# Editing a nanobody against the UPF0235 protein K1000chlam4_01067

The starting design is a 116-residue nanobody modelled against the Chlamydiota UPF0235 protein K1000chlam4_01067, whose sequence here may be a single domain. Structures and binding changes alike come from computer prediction, and none is measured.

Target: MLRQTDQGIILSIKVIPKASQNKIVGWEEEFLKIRVAAPPDKGAANRELIRFLARELEIPQREVIILKGETSRKKEILLPTYIAQKIP

Starting binder: EVQLVESGGGLVQAGGSLGLSCSASGLTFIFAITGWYRQAPGKQREFVARIRILGKTYYADTVKGRFTISRDNAKNTVYLQMNSLKPEDTAVYYCSSAGIRSGPYWGQGTLVTVSS

Predicted starting complex, target first:
Amino acid sequence: MLRQTDQGIILSIKVIPKASQNKIVGWEEEFLKIRVAAPPDKGAANRELIRFLARELEIPQREVIILKGETSRKKEILLPTYIAQKIP
Amino acid sequence: EVQLVESGGGLVQAGGSLGLSCSASGLTFIFAITGWYRQAPGKQREFVARIRILGKTYYADTVKGRFTISRDNAKNTVYLQMNSLKPEDTAVYYCSSAGIRSGPYWGQGTLVTVSS
């Protein structure tokens, strides 16, 4: 699910760790399923997830914030509001 | 490589309805601004409809109330529902999409012919 809030855009994701490559798999209900090429170690997987999303969204890594679920496969990601308004 | 593929074009009688689809590979529509444009023979390509990342939609005055753009994020597909079609709507319809710093990308087009 992708929703706007006062602090930015919330993206609900489900992480699949230990993948051979990073990939946006697709939606499963309200969750965007993302394969992450990192060991299941929570620090490594989270760092790779942030790197991957920042690249896909073409924004700095510091603007991709894990808001909820830092140790869970189901996470809420905070993204900057300008993503919704920016015209490339 | 980004590819956009339009489908759903064809022949339809005036007053009828037709739905177009645009599917993408190499681009996720939820993170893009996507729209429909059309080009009639001998005319310049013109804007028809646009949907932004959070789903806000925009329409050309000539199609407001008759056409509806929508997005299915699960299928990575953008649609154009065309109702109350007129012969003036006859054109090749193109899907176009752009990411934050990439594009715009264009499909090959799908022909819509509205007979009177």

Residues are numbered sequentially along each chain, without an antibody scheme. In the binder's CDR1 loop, Ile30 rests on target Leu2 and Trp27, Phe31 on Leu11 and Leu57, and Ile33 on Lys86. In CDR2, Ile53 and Leu54 meet target Ala84, and Leu54 also reaches Gln4. Framework Asn73 contacts target Trp27. In CDR3, Ile100, Arg101 and Ser102 hydrogen-bond through their backbones to target Glu58, and Ser102 adds a side-chain bond.

## p.Ala98Ser

Problem: Would p.Ala98Ser be worth keeping for binding?

Solution: Not especially; predicted binding barely changes. Neither residue at this CDR3 position holds a lasting target contact, so the hydroxyl apparently finds no partner. Small gains and losses elsewhere seem to cancel, and Ala98 stays.

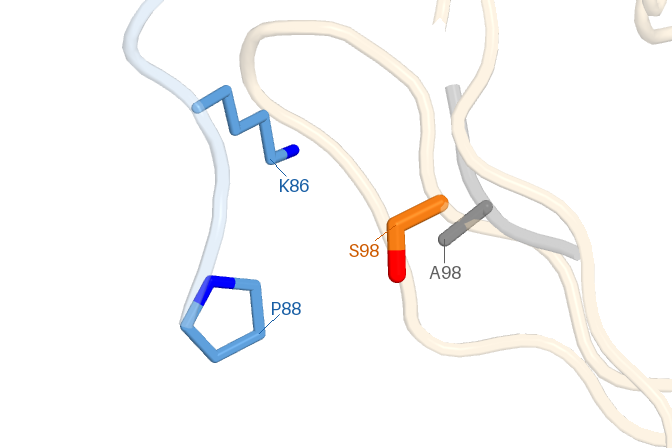
p.Ala98Ser near target Lys86 and Pro88, with the old side chain gray, the new one orange and the target blue. These views use one predicted model apiece and draw its polar contacts as dashes; the discussion ignores those that don't recur across predictions.

## p.Arg101Tyr

Problem: How does the p.Arg101Tyr variant fare against the best design so far?

Solution: It is predicted to fare worse. Arg101 lies against target Glu58, where a positive charge plausibly helps. With neutral tyrosine, the binder cannot be placed reliably, so arginine remains.

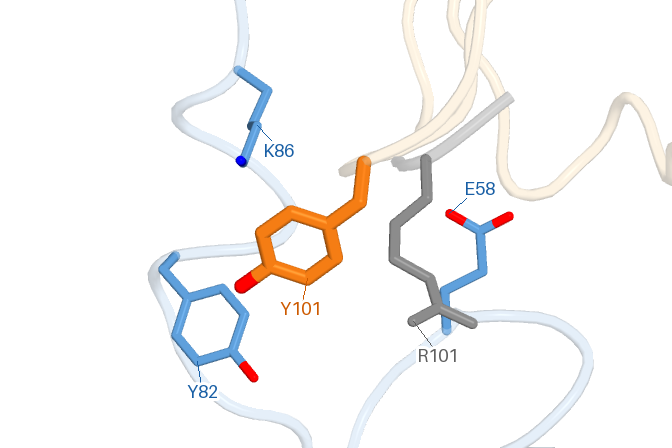
p.Arg101Tyr with target Glu58, Tyr82 and Lys86.

## p.Ala98Gly and p.Ser102Gly

Problem: Does the variant with p.Ala98Gly and p.Ser102Gly bind more tightly or more loosely?

Solution: More loosely, by prediction, and its position becomes uncertain. Glycine removes the Ser102 hydroxyl that bonds to target Glu58, and two glycines may also slacken CDR3. Neither edit is tested alone, and neither is kept.

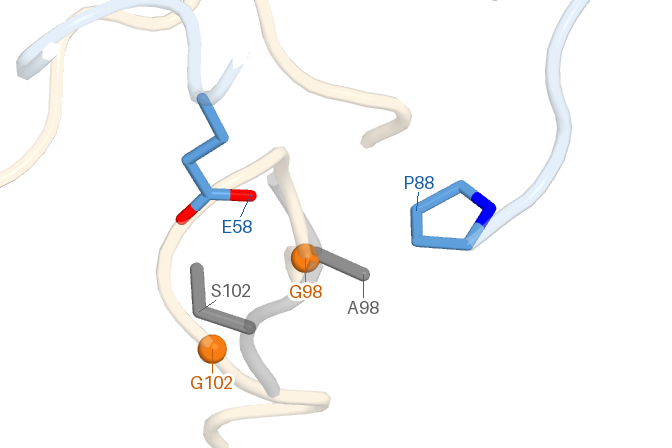
p.Ala98Gly and p.Ser102Gly laid onto the earlier pose, with target Glu58 and Pro88.

## p.Leu54Phe

Problem: Does p.Leu54Phe leave binding unchanged?

Solution: Yes, essentially unchanged in the prediction. The ring keeps leucine's contacts with target Gln4 and Ala84 and adds Ile9. Either hydrophobic side chain seems adequate here, and Leu54 stays.

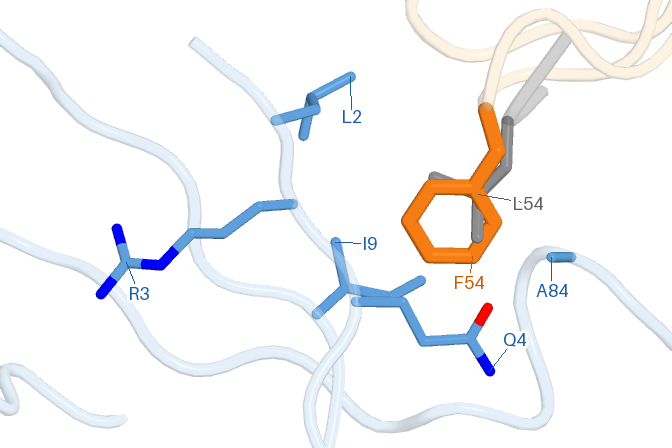
p.Leu54Phe with target Leu2, Arg3, Gln4, Ile9 and Ala84.

## p.Leu54Gly

Problem: If p.Leu54Gly were adopted, would binding benefit?

Solution: No, predicted binding declines, and the edit is dropped. Glycine has no side chain to cover target Gln4 and Ala84, which may be why no dependable arrangement emerges.

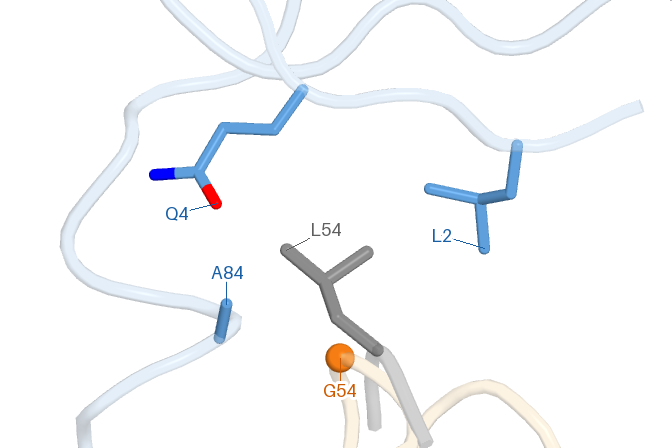
p.Leu54Gly laid onto the earlier pose, with target Leu2, Gln4 and Ala84.

## p.Leu54Arg and p.Ser102Leu

Problem: How does the variant with p.Leu54Arg and p.Ser102Leu compare?

Solution: It fares worse computationally, with no clear placement. Arginine brings charge to the largely nonpolar spot by target Ala84, while leucine lacks serine's hydroxyl for target Glu58. Either could be responsible, and both are discarded.

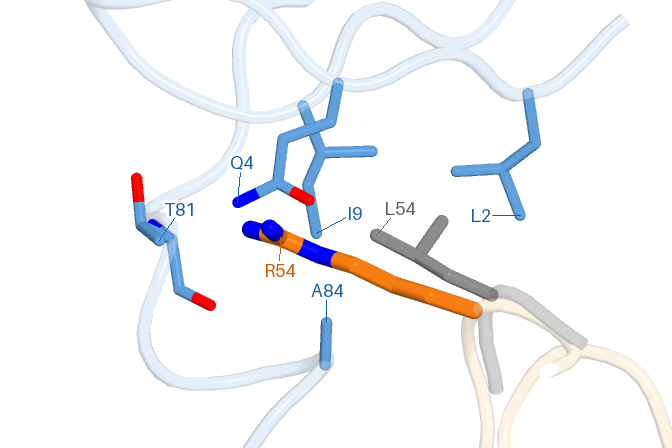
p.Leu54Arg laid onto the earlier pose, with target Leu2, Gln4, Ile9, Thr81 and Ala84.

## p.Ile33Phe and p.Gly99Arg

Problem: Do p.Ile33Phe and p.Gly99Arg tighten or loosen binding?

Solution: They are predicted to tighten it. In CDR1, Phe33 keeps isoleucine's contact with target Lys86 and extends to Ala84. In CDR3, Gly99 only grazes target Glu58, whereas Arg99 forms a salt bridge with it. Broader coverage and charge pairing could both contribute, and the pair is carried forward.

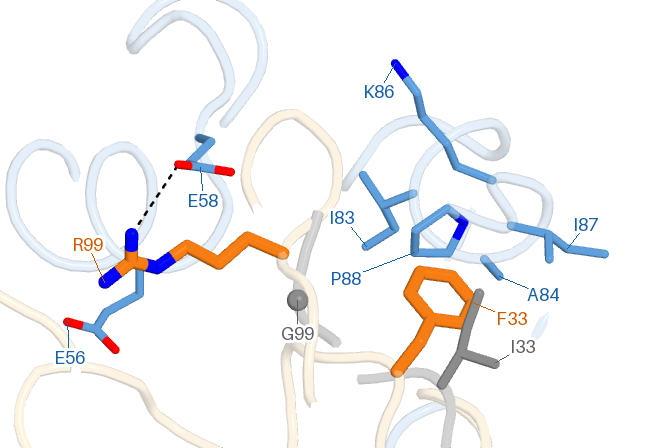
p.Ile33Phe and p.Gly99Arg with target residues including Glu58, Ala84 and Lys86.

## p.Ser102Asp

Problem: Is binding unaffected by p.Ser102Asp?

Solution: No, predicted binding falls sharply, and the complex is no longer well defined. Serine can donate a hydrogen bond to target Glu58, whereas negatively charged aspartate cannot and probably repels it. Ser102 stays.

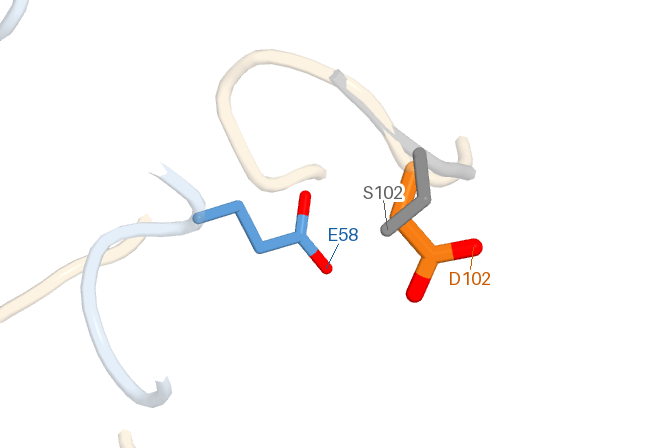
p.Ser102Asp with target Glu58.

## p.Ile30Leu and p.Ile100Leu

Problem: Are p.Ile30Leu and p.Ile100Leu worth keeping?

Solution: Yes, modelled binding improves, and both are kept. Leu30 touches target Leu2 and Trp27 just as isoleucine does. Ile100 now rests only on target Ile83, while Leu100 meets Tyr82 and Lys86 and restores a backbone hydrogen bond to Glu58. Leucine's different branching may seat CDR3 better, though the edits are not tested separately.

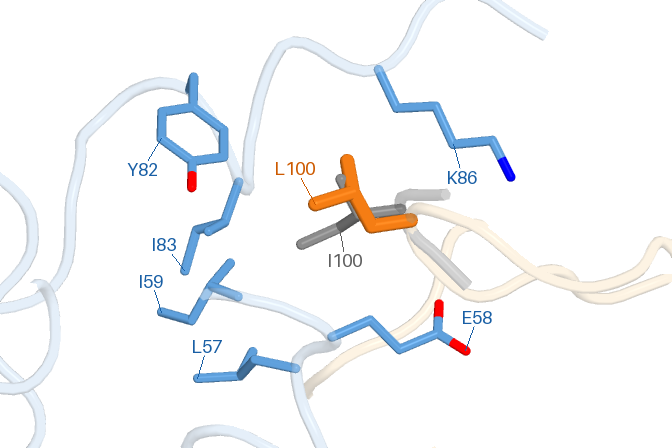
p.Ile100Leu with target residues including Glu58, Tyr82, Ile83 and Lys86.

## p.Arg50Leu and p.Ser102Tyr

Problem: How does the variant with p.Arg50Leu and p.Ser102Tyr perform?

Solution: Far worse, according to the prediction, so it is set aside. In CDR2, Leu50 loses arginine's contact with target Pro88. Tyr102 leans on target Glu58 without either of serine's hydrogen bonds, perhaps because its ring is too bulky. Each loss may matter.

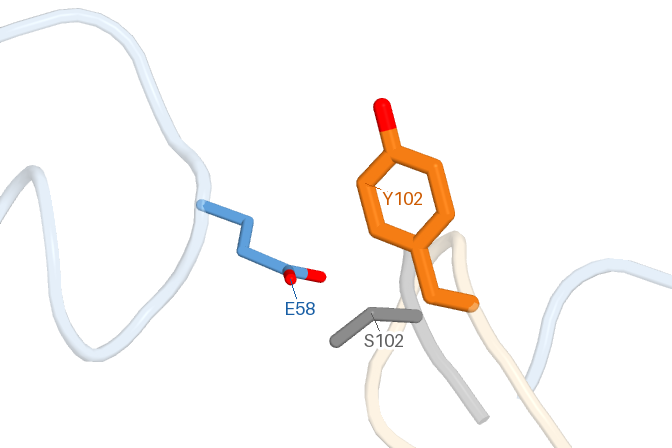
p.Ser102Tyr with target Glu58.

## p.Phe33His and p.Leu54Phe

Problem: Is binding tighter or looser with p.Phe33His and p.Leu54Phe?

Solution: It is expected to be looser, and neither edit is retained. His33 trades target Ala84 and Lys86 for Ile87, while Phe54 trades Gln4, Ile9 and Ala84 for Leu2 and Ile83, suggesting that the binder shifts. Since p.Leu54Phe alone is neutral in the starting design, suspicion falls on the more polar histidine, without proof.

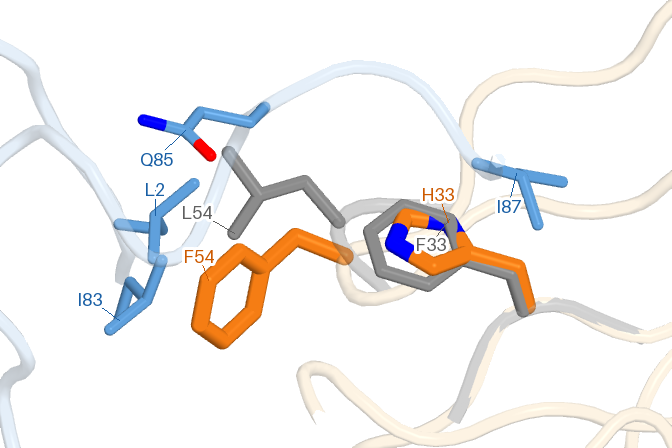
p.Phe33His and p.Leu54Phe, with the old binder laid onto the new pose, beside target Leu2, Ile83, Gln85 and Ile87.

## p.Leu54Trp

Problem: Does p.Leu54Trp leave binding as it is?

Solution: No, computed binding drops steeply. Tryptophan keeps leucine's contacts with target Gln4, Ile9 and Ala84 and adds Leu2 and Arg3, and binder Phe33 and Arg50 also gain contacts. These additions do not explain the decline, though the double ring may be too large to fit comfortably. Leu54 remains.

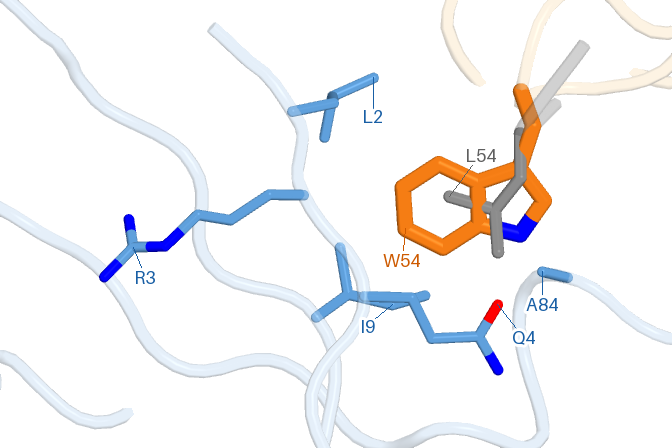
p.Leu54Trp with target Leu2, Arg3, Gln4, Ile9 and Ala84.

## p.Leu100Pro and p.Ser102Asn

Problem: Would adopting p.Leu100Pro and p.Ser102Asn help binding?

Solution: No, predicted binding declines greatly, and both are dropped. Binder positions 100, 101 and 102 all lose their hydrogen bonds to target Glu58. Proline has no backbone NH to donate, and asparagine may be too long to mimic serine. New contacts, including Pro100 with target Ile83 and Lys86, apparently cannot compensate.

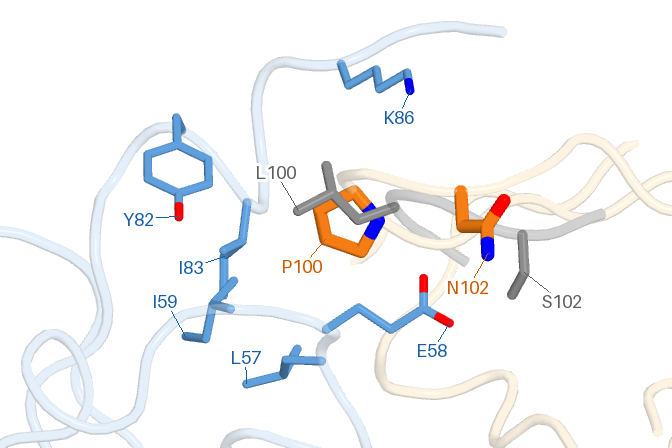
p.Leu100Pro and p.Ser102Asn with target residues including Glu58, Ile83 and Lys86.

## p.Phe31Ile and p.Ile53Val

Problem: How does the variant with p.Phe31Ile and p.Ile53Val fare?

Solution: It is predicted to fare much worse and has no trustworthy placement. Phe31 sits among hydrophobic target Leu11, Ile24, Leu32 and Leu57, whereas Ile53 only brushes Leu2, Ile83 and Ala84. Losing the ring is the likelier cause, although it is not isolated. Neither edit is kept.

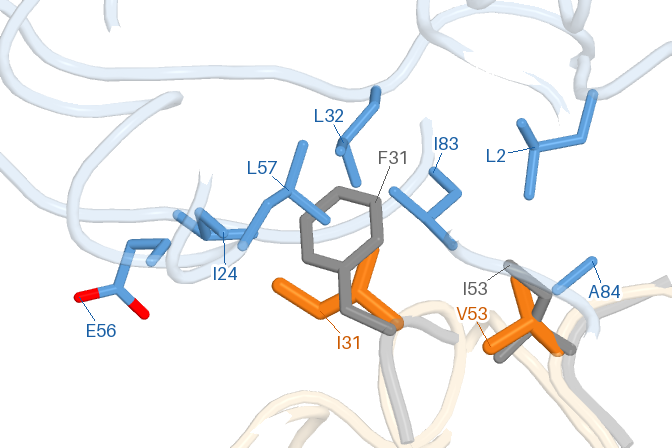
p.Phe31Ile and p.Ile53Val with target residues including Ile24, Leu32, Leu57 and Ala84.

## p.Arg52Glu

Problem: Does the p.Arg52Glu variant hold the target more tightly or more loosely?

Solution: More tightly in the model, so it becomes the best design so far. Both CDR2 side chains merely skim the target around Ala84, but binder Phe33, Ala98 and Leu100 gain contacts with target Gln85, Lys86 and Ile83, respectively. Swapping positive for negative charge near target Lys86 may let these neighbors settle closer.

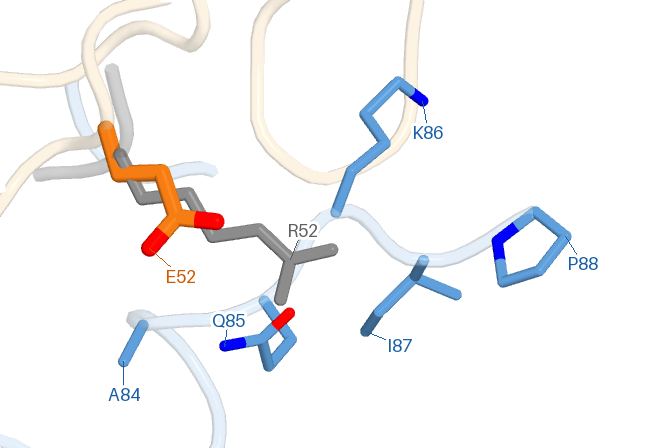
p.Arg52Glu with target Ala84 through Pro88.

## p.Glu52Trp

Problem: Does binding stay the same with p.Glu52Trp?

Solution: No, predicted binding goes down. Tryptophan presses on target Ile87 and Pro88, but binder Ala98 loses target Lys86, and Leu100 loses Ile83 and a backbone hydrogen bond with Ile87. The bulk may disturb how this stretch meets CDR3, and Glu52 stays.

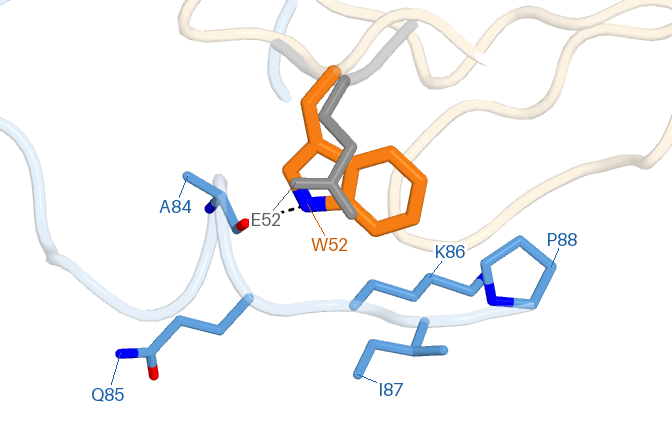
p.Glu52Trp with target Ala84 through Pro88.

## p.Gly103Pro

Problem: Is p.Gly103Pro worth adopting?

Solution: Yes, predicted binding improves, and the edit is kept. Neither residue holds a persistent target contact. However, neighboring Ser102 gains a backbone hydrogen bond to target Lys86, while binder Thr28 loses a bond to target Glu56. Proline may stiffen CDR3 in a useful shape.

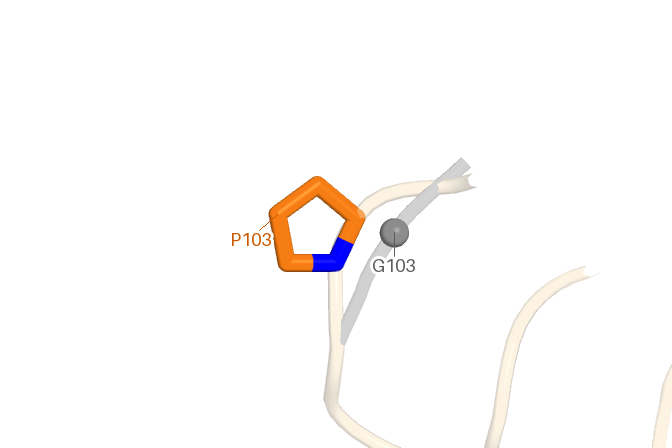
p.Gly103Pro, with no target residue close enough to be drawn.

## The final design

The best design overall carries p.Ile30Leu, p.Ile33Phe, p.Arg52Glu, p.Gly99Arg, p.Ile100Leu and p.Gly103Pro. It is predicted to bind far better than the starting design, through an interface modelled with confidence.

Final binder: EVQLVESGGGLVQAGGSLGLSCSASGLTFLFAFTGWYRQAPGKQREFVARIEILGKTYYADTVKGRFTISRDNAKNTVYLQMNSLKPEDTAVYYCSSARLRSPPYWGQGTLVTVSS

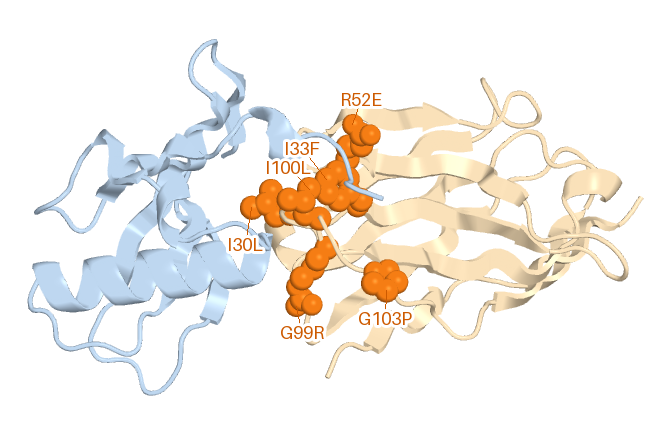
The final complex, with the target pale blue, the binder pale orange and the changed side chains as orange spheres.

## What this target wants from a binder

The predictions favor a CDR3 that surrounds target Glu58 with backbone hydrogen bonds from positions 100 to 102, a small hydroxyl at 102, and arginines at 99 and 101. Leu100 also contacts target Tyr82, Ile83 and Ile87, and Pro103 appears to brace the loop.

They also favor hydrophobic coverage: Phe31 among target Leu11, Ile24, Leu32, Leu53 and Leu57; Leu30 against Leu2 and Trp27; Phe33 along Ala84 to Lys86; and a side chain of about leucine's size at 54. At 52, glutamate is preferred to arginine or tryptophan.

They disfavor aspartate at 102, tyrosine at 101, and glycine or tryptophan at 54. Every variant that replaces Ser102 fares worse, and the evidence against smaller residues at 31 or proline at 100 comes only from paired edits. Extra contacts from a bulkier side chain do not ensure better predicted binding.